Reading the interface between a minibinder and Protein D3

The target is Protein D3 from Bilateria, possibly a single domain of it: MDTAGIIPDIIDVKPASKATITYPSGAQVTLGNELTPTQVKDIPTVEFEAEAGSLYTLLLVDPDAPSRADPKLRELLHWLVINIPGNKVSEGQTIAEYIGAGPREGTGLHRYVFLVFKQNDKITTEKFVSKTSRTGRTNVKARDYIQKYSFGGPVAGNFFQAQFDDYVNTLLETVK

The starting design is an 80-residue minibinder: QSPEEKFAKFLREAKELAAESYEFAYEESGSEEEAIKSLKKMIEALLKENPQYREAFEKVKEEAVEEYIREAKERLRRRQ

The binding site is made of target loops. One runs from Pro66 to Leu73, another from Arg104 to Gly108, and Asn139 lies nearby. The binder faces them with its first two helices and the loop that follows. Every structure and binding outcome here is a computational prediction, with no experimental measurement behind it. Each design is compared with its parent, the best design up to that point.

The first design is Glu20Trp + Met42Trp. In the parent, Glu20 on helix 1 forms a salt bridge with target Arg104, while Met42 on helix 2 rests against target Pro66 and Asp70 and has a backbone hydrogen bond with the latter. The variant is predicted to associate less readily than the parent and is dropped. It has no reliable bound position. Losing a charge pair or adding bulky rings could be responsible, but the two mutations cannot be judged separately.

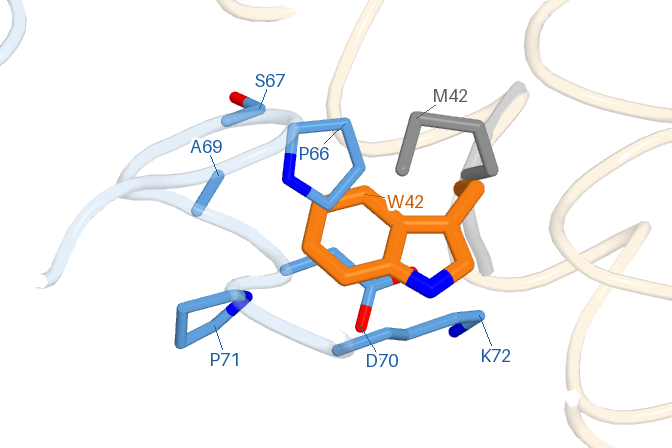
Met42Trp laid onto the parent's pose, with the old side chain in gray, the new one in orange and target residues including Pro66, Asp70 and Lys72 in blue. Here and below, any dashes link polar atoms that lie close in one sampled model; a bond that most other predictions lack is treated as absent in the text.

Glu28Lys reverses a charge on helix 1, at a position with no lasting target contact. With this mutation, predicted recognition of the target improves greatly, and the design becomes the parent. Lys28 makes no lasting contact either, so direct interactions do not explain the gain. Longer-range electrostatics or an effect within the binder are possibilities.

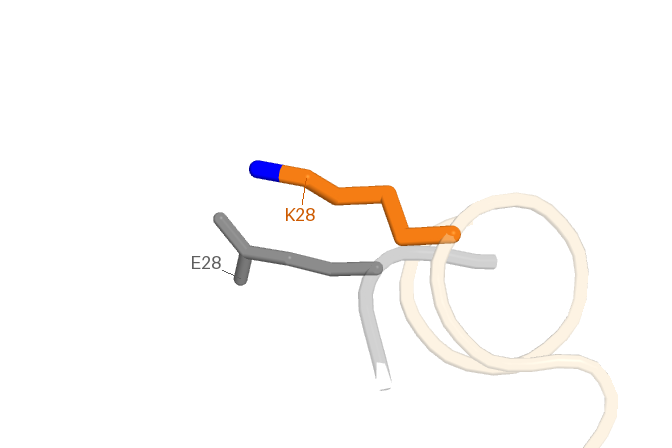
Glu28Lys, with no target residue near enough to be drawn.

Lys48Ile puts a branched hydrophobic residue on helix 2, where the lysine has no consistent partner on the target. Following the mutation, the modelled complex shows severely impaired binding, and the parent stays. The variant cannot be placed on the target with confidence, and the contacts offer no reason why.

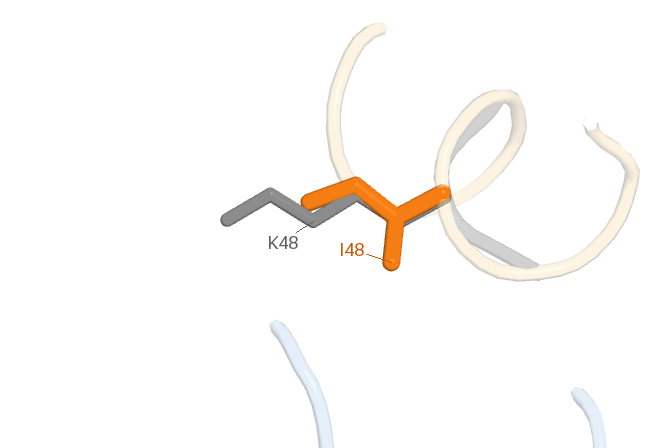
Lys48Ile laid onto the parent's pose, with no target residue close enough to show.

Glu49Ser shortens a helix 2 side chain that lies against target Thr107 and Gly108. The binder is predicted to underperform the parent, so glutamate remains. Serine only grazes target Gly106 and Thr107, which suggests it is too small to pack against this loop.

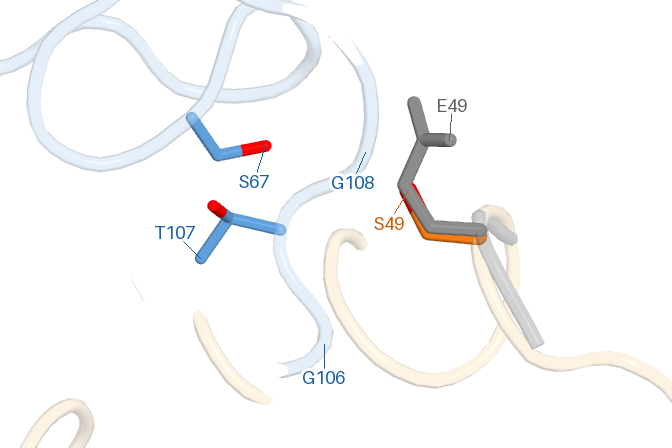
Glu49Ser beside target Ser67, Gly106, Thr107 and Gly108.

Lys41Ala trims a helix 2 lysine that leans on target Asp70 and forms a salt bridge with it. This variant is expected to associate far less readily than the parent and is set aside. No dependable binding pose emerges. Alanine has neither the reach nor the charge of lysine, and either loss could matter.

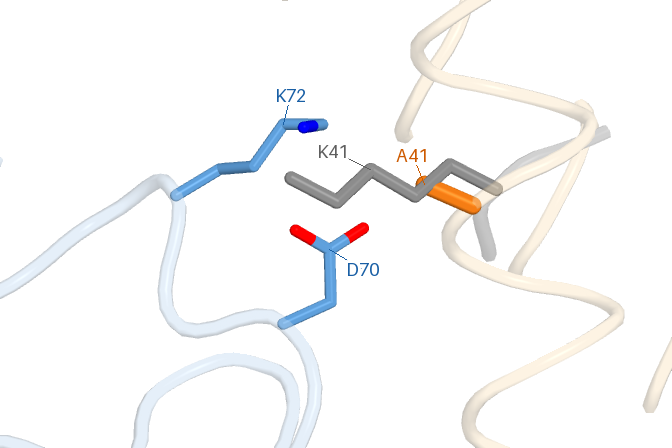
Lys41Ala near target Asp70 and Lys72.

Glu49Thr returns to the glutamate that touches target Thr107 and Gly108. Predicted recognition continues about unaltered, and the parent is retained. Threonine still packs against Thr107. Since it has one more methyl group than serine and no charge, the comparison suggests that packing matters more here than the negative charge.

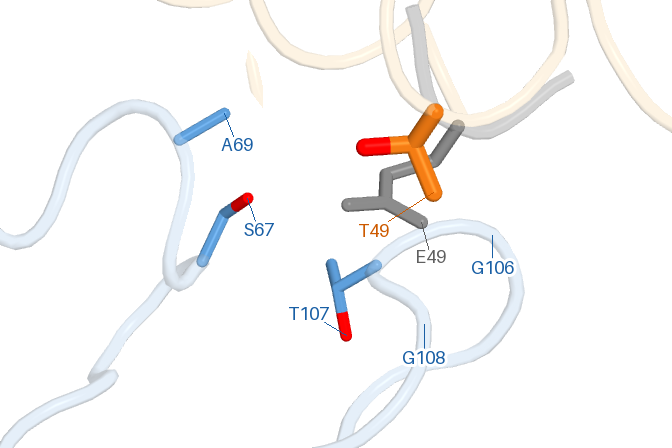
Glu49Thr with target Ser67, Ala69 and Gly106 to Gly108.

Lys41Leu replaces the lysine paired with target Asp70 by an uncharged, hydrophobic residue. After this change the computed complex shows impaired binding, and lysine is kept. Leucine just brushes Asp70, and the binder's Met42 stops packing on that residue. The penalty is smaller than with alanine, perhaps because leucine preserves some of lysine's hydrocarbon bulk.

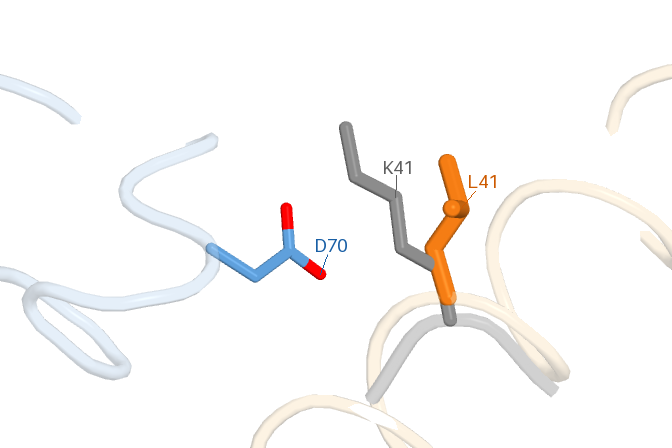
Lys41Leu next to target Asp70.

Leu17Glu introduces an acid on helix 1, where leucine lies against target Arg104. In the prediction, the binder falls far short of the parent, which stands. The variant has no trustworthy bound pose. An acid might seem a natural partner for arginine, but arginine also has a hydrocarbon stem and a flat face to pack against, and this position probably serves that purpose.

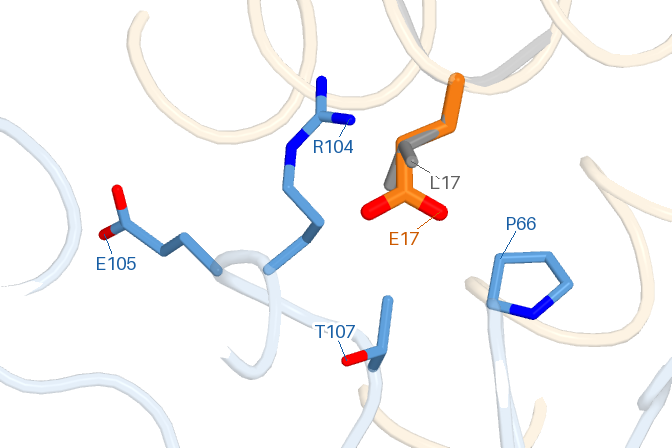
Leu17Glu laid onto the parent's pose, with target Pro66, Arg104, Glu105 and Thr107.

Glu13Ile changes a helix 1 glutamate that forms a salt bridge with target Arg104 and sits against target Glu105. The variant is predicted to associate more readily than the parent and takes its place. Ile13 keeps the packing on Glu105 and gives up the salt bridge. Elsewhere, binder Lys9 loses its packing on Glu105, as does Met42 on target Asp70. Replacing a negative charge beside the acidic Glu105 with a nonpolar group plausibly outweighs these losses.

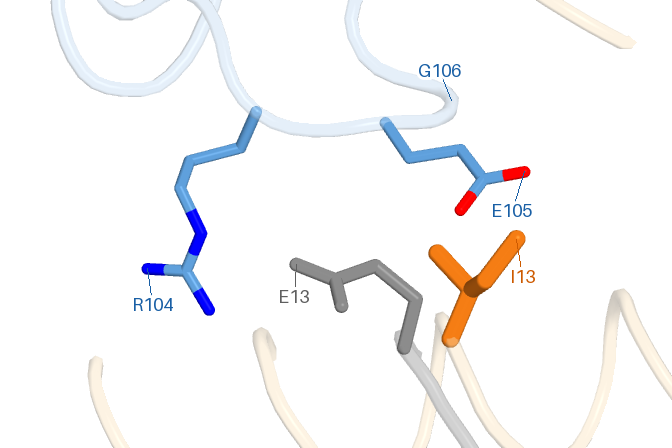
Glu13Ile alongside target Arg104, Glu105 and Gly106.

Glu16Asp + Lys48Ile alters both helices. In the parent, Glu16 makes only glancing contact with target Arg104, as does Lys48 with target Ala69. Following the pair, the modelled complex shows improved binding, and both mutations carry forward. Asp16 forms a salt bridge with Arg104, and Ile48 settles against Ala69. The shorter acid may be better placed, and isoleucine suits alanine's methyl group, but neither can be credited alone. Lys48Ile by itself fares badly in an earlier parent, so its effect appears to depend on the surrounding sequence.

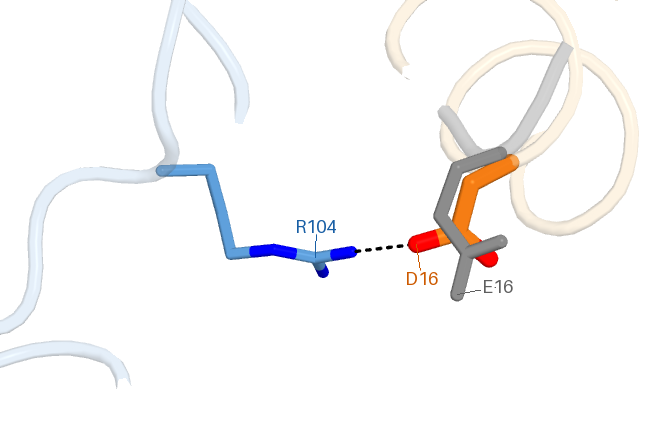
Glu16Asp with target Arg104.

Leu17Gly removes the side chain that rests on target Arg104. The binder is predicted to underperform the parent by a wide margin, so leucine stays. Glycine scarcely reaches the arginine and may also loosen the helix. Together with Leu17Glu, this points to a need for hydrophobic packing here.

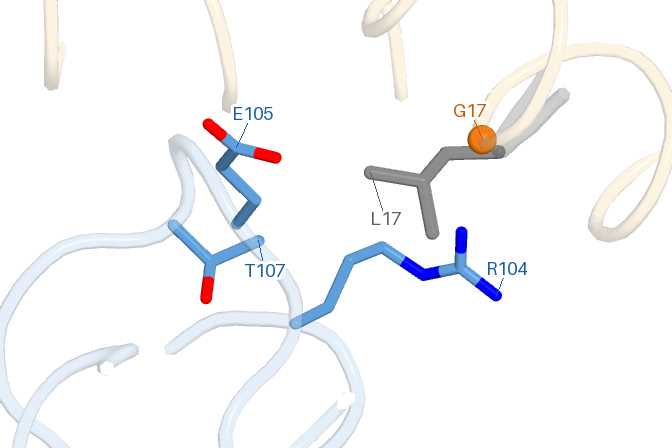
Leu17Gly near target Arg104, Glu105 and Thr107.

Ala45Ile enlarges a helix 2 residue that sits against target Ala69 and Asp70. The variant is expected to associate much less readily than the parent and is discarded. Its position on the target is uncertain. The helix probably runs so close to the loop here that a branched side chain does not fit.

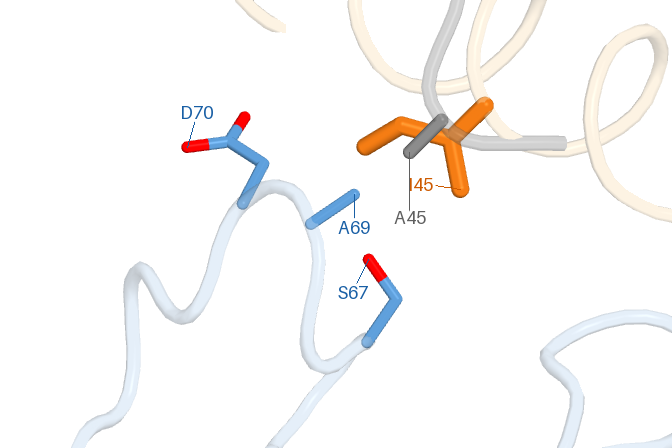
Ala45Ile facing target Ser67, Ala69 and Asp70.

Ser21Trp places a large aromatic group on helix 1, where serine touches target Lys72 and hydrogen bonds to it. Predicted recognition deteriorates sharply, and the parent is unchanged. Tryptophan reaches target Pro66, Lys72 and Leu73, but the serine's hydrogen bond is gone, as is the backbone hydrogen bond between binder Met42 and target Asp70. The broader contact apparently cannot make up for these polar interactions.

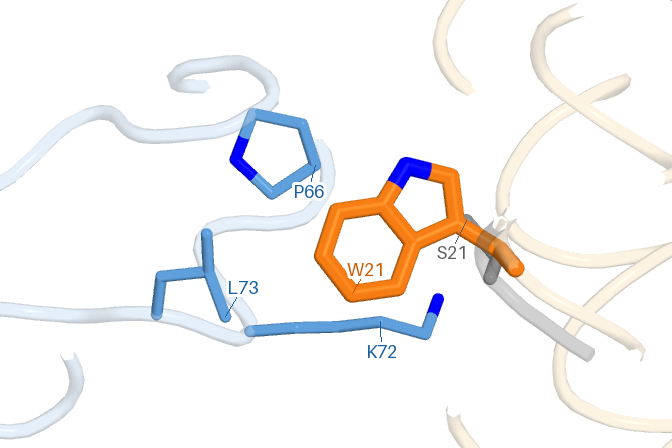
Ser21Trp among target Pro66, Lys72 and Leu73.

Lys41Asn substitutes a short, neutral amide for a lysine that, in the current parent, only skims target Asp70. With this mutation the computed complex shows greatly impaired binding, and the design is not kept. The binder adopts a different pose, with Asn41 against target Asn139. All three replacements suggest that a long, positive side chain helps position the binder, although lysine's faint contact in this parent does not explain so large a loss.

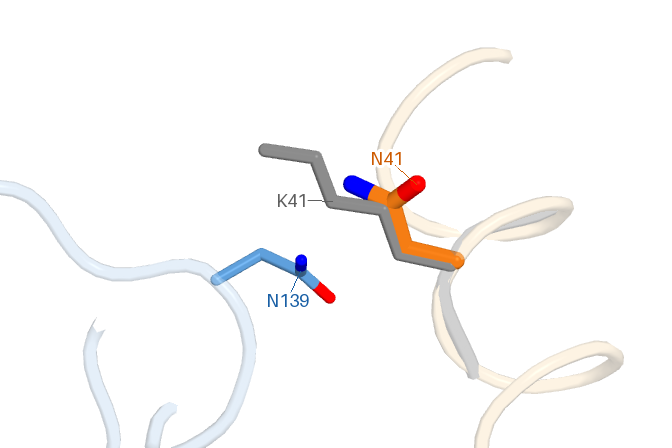
Lys41Asn with target Asn139, the parent laid onto the variant's pose.

Leu46Tyr changes a helix 2 leucine that nestles against target Gly106 and Thr107. The binder is predicted to perform far below the parent, and leucine is retained. Tyrosine touches Gly106 but loses Thr107. Its long, flat ring likely fits this turn less well than the compact leucine does.

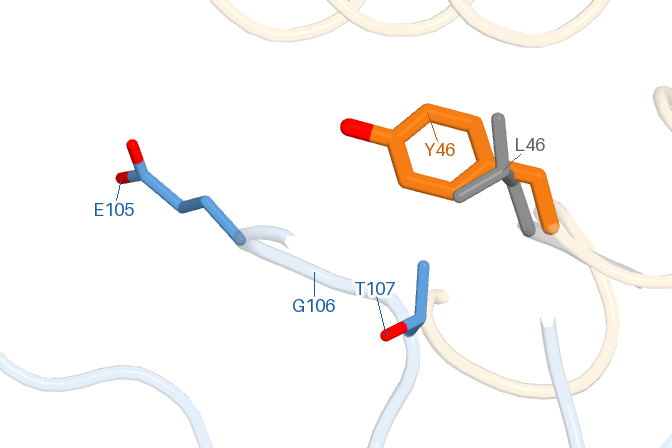
Leu46Tyr beside target Glu105, Gly106 and Thr107.

Ser21Phe swaps the serine that contacts and hydrogen bonds to target Lys72 for a nonpolar ring. The variant is predicted to associate far less readily than the parent and is dropped. Phenylalanine packs on target Pro66 and Lys72, while binder Ser38 gains a hydrogen bond to Lys72 and binder Lys41 gains packing on target Asp70. As with tryptophan, however, the hydrogen bond from position 21 and the Met42 backbone bond are both lost. A ring here seems to disturb the close fit against this loop.

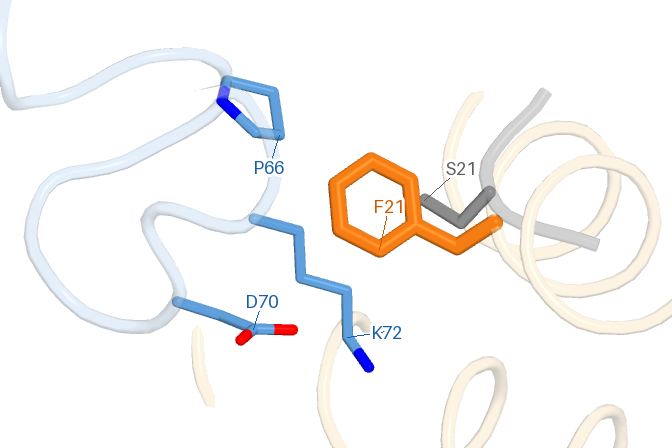
Ser21Phe with target Pro66, Asp70 and Lys72.

The best design overall carries Glu13Ile + Glu16Asp + Glu28Lys + Lys48Ile. It ranks far above the start in predicted binding, and its interface is modelled with confidence.

Its sequence is: QSPEEKFAKFLRIAKDLAAESYEFAYEKSGSEEEAIKSLKKMIEALLIENPQYREAFEKVKEEAVEEYIREAKERLRRRQ

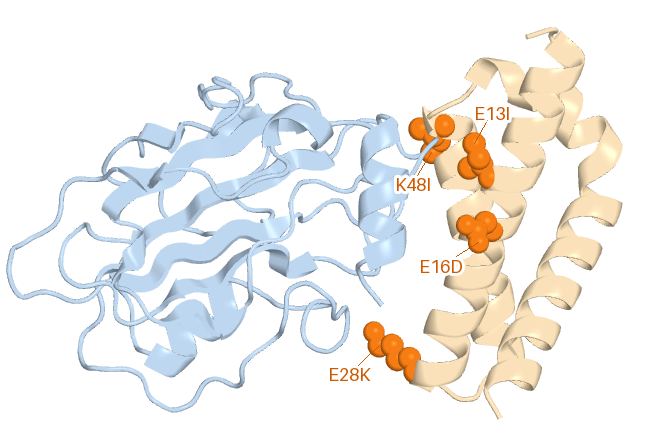
The whole final complex, with the target in pale blue, the binder in pale orange and the side chains that differ from the start as orange spheres.

Along the target loop from Arg104 to Gly108, the predictions favor nonpolar packing flanked by complementary charges. Binder Leu17 lies on Arg104 while Asp16 and Glu20 form salt bridges with it, and Ile13 lies on Glu105 while Lys9 pairs with its charge. Binder Leu46 covers Gly106 and Thr107, and Asn50 hydrogen bonds to the Gly106 backbone. Position 49 needs enough bulk to pack on Thr107, which either glutamate or threonine supplies.

Along the target loop from Pro66 to Leu73, they favor a close fit. That means a small hydrogen-bonding serine at binder position 21 and a small alanine at 45, with Phe24 against Lys72 and Leu73, and Met42 against Pro66 with its backbone bond to Asp70 intact. Lysine is preferred at 41 and, away from direct contact, at 28. Ile48 against Ala69 is supported only in a design that also has Ile13 and Asp16. The changes to avoid, on these predictions, are aromatic rings at 21 or 46, added bulk at 45, an acid or glycine at 17, serine at 49, shorter neutral residues at 41, and tryptophans at 20 and 42 together.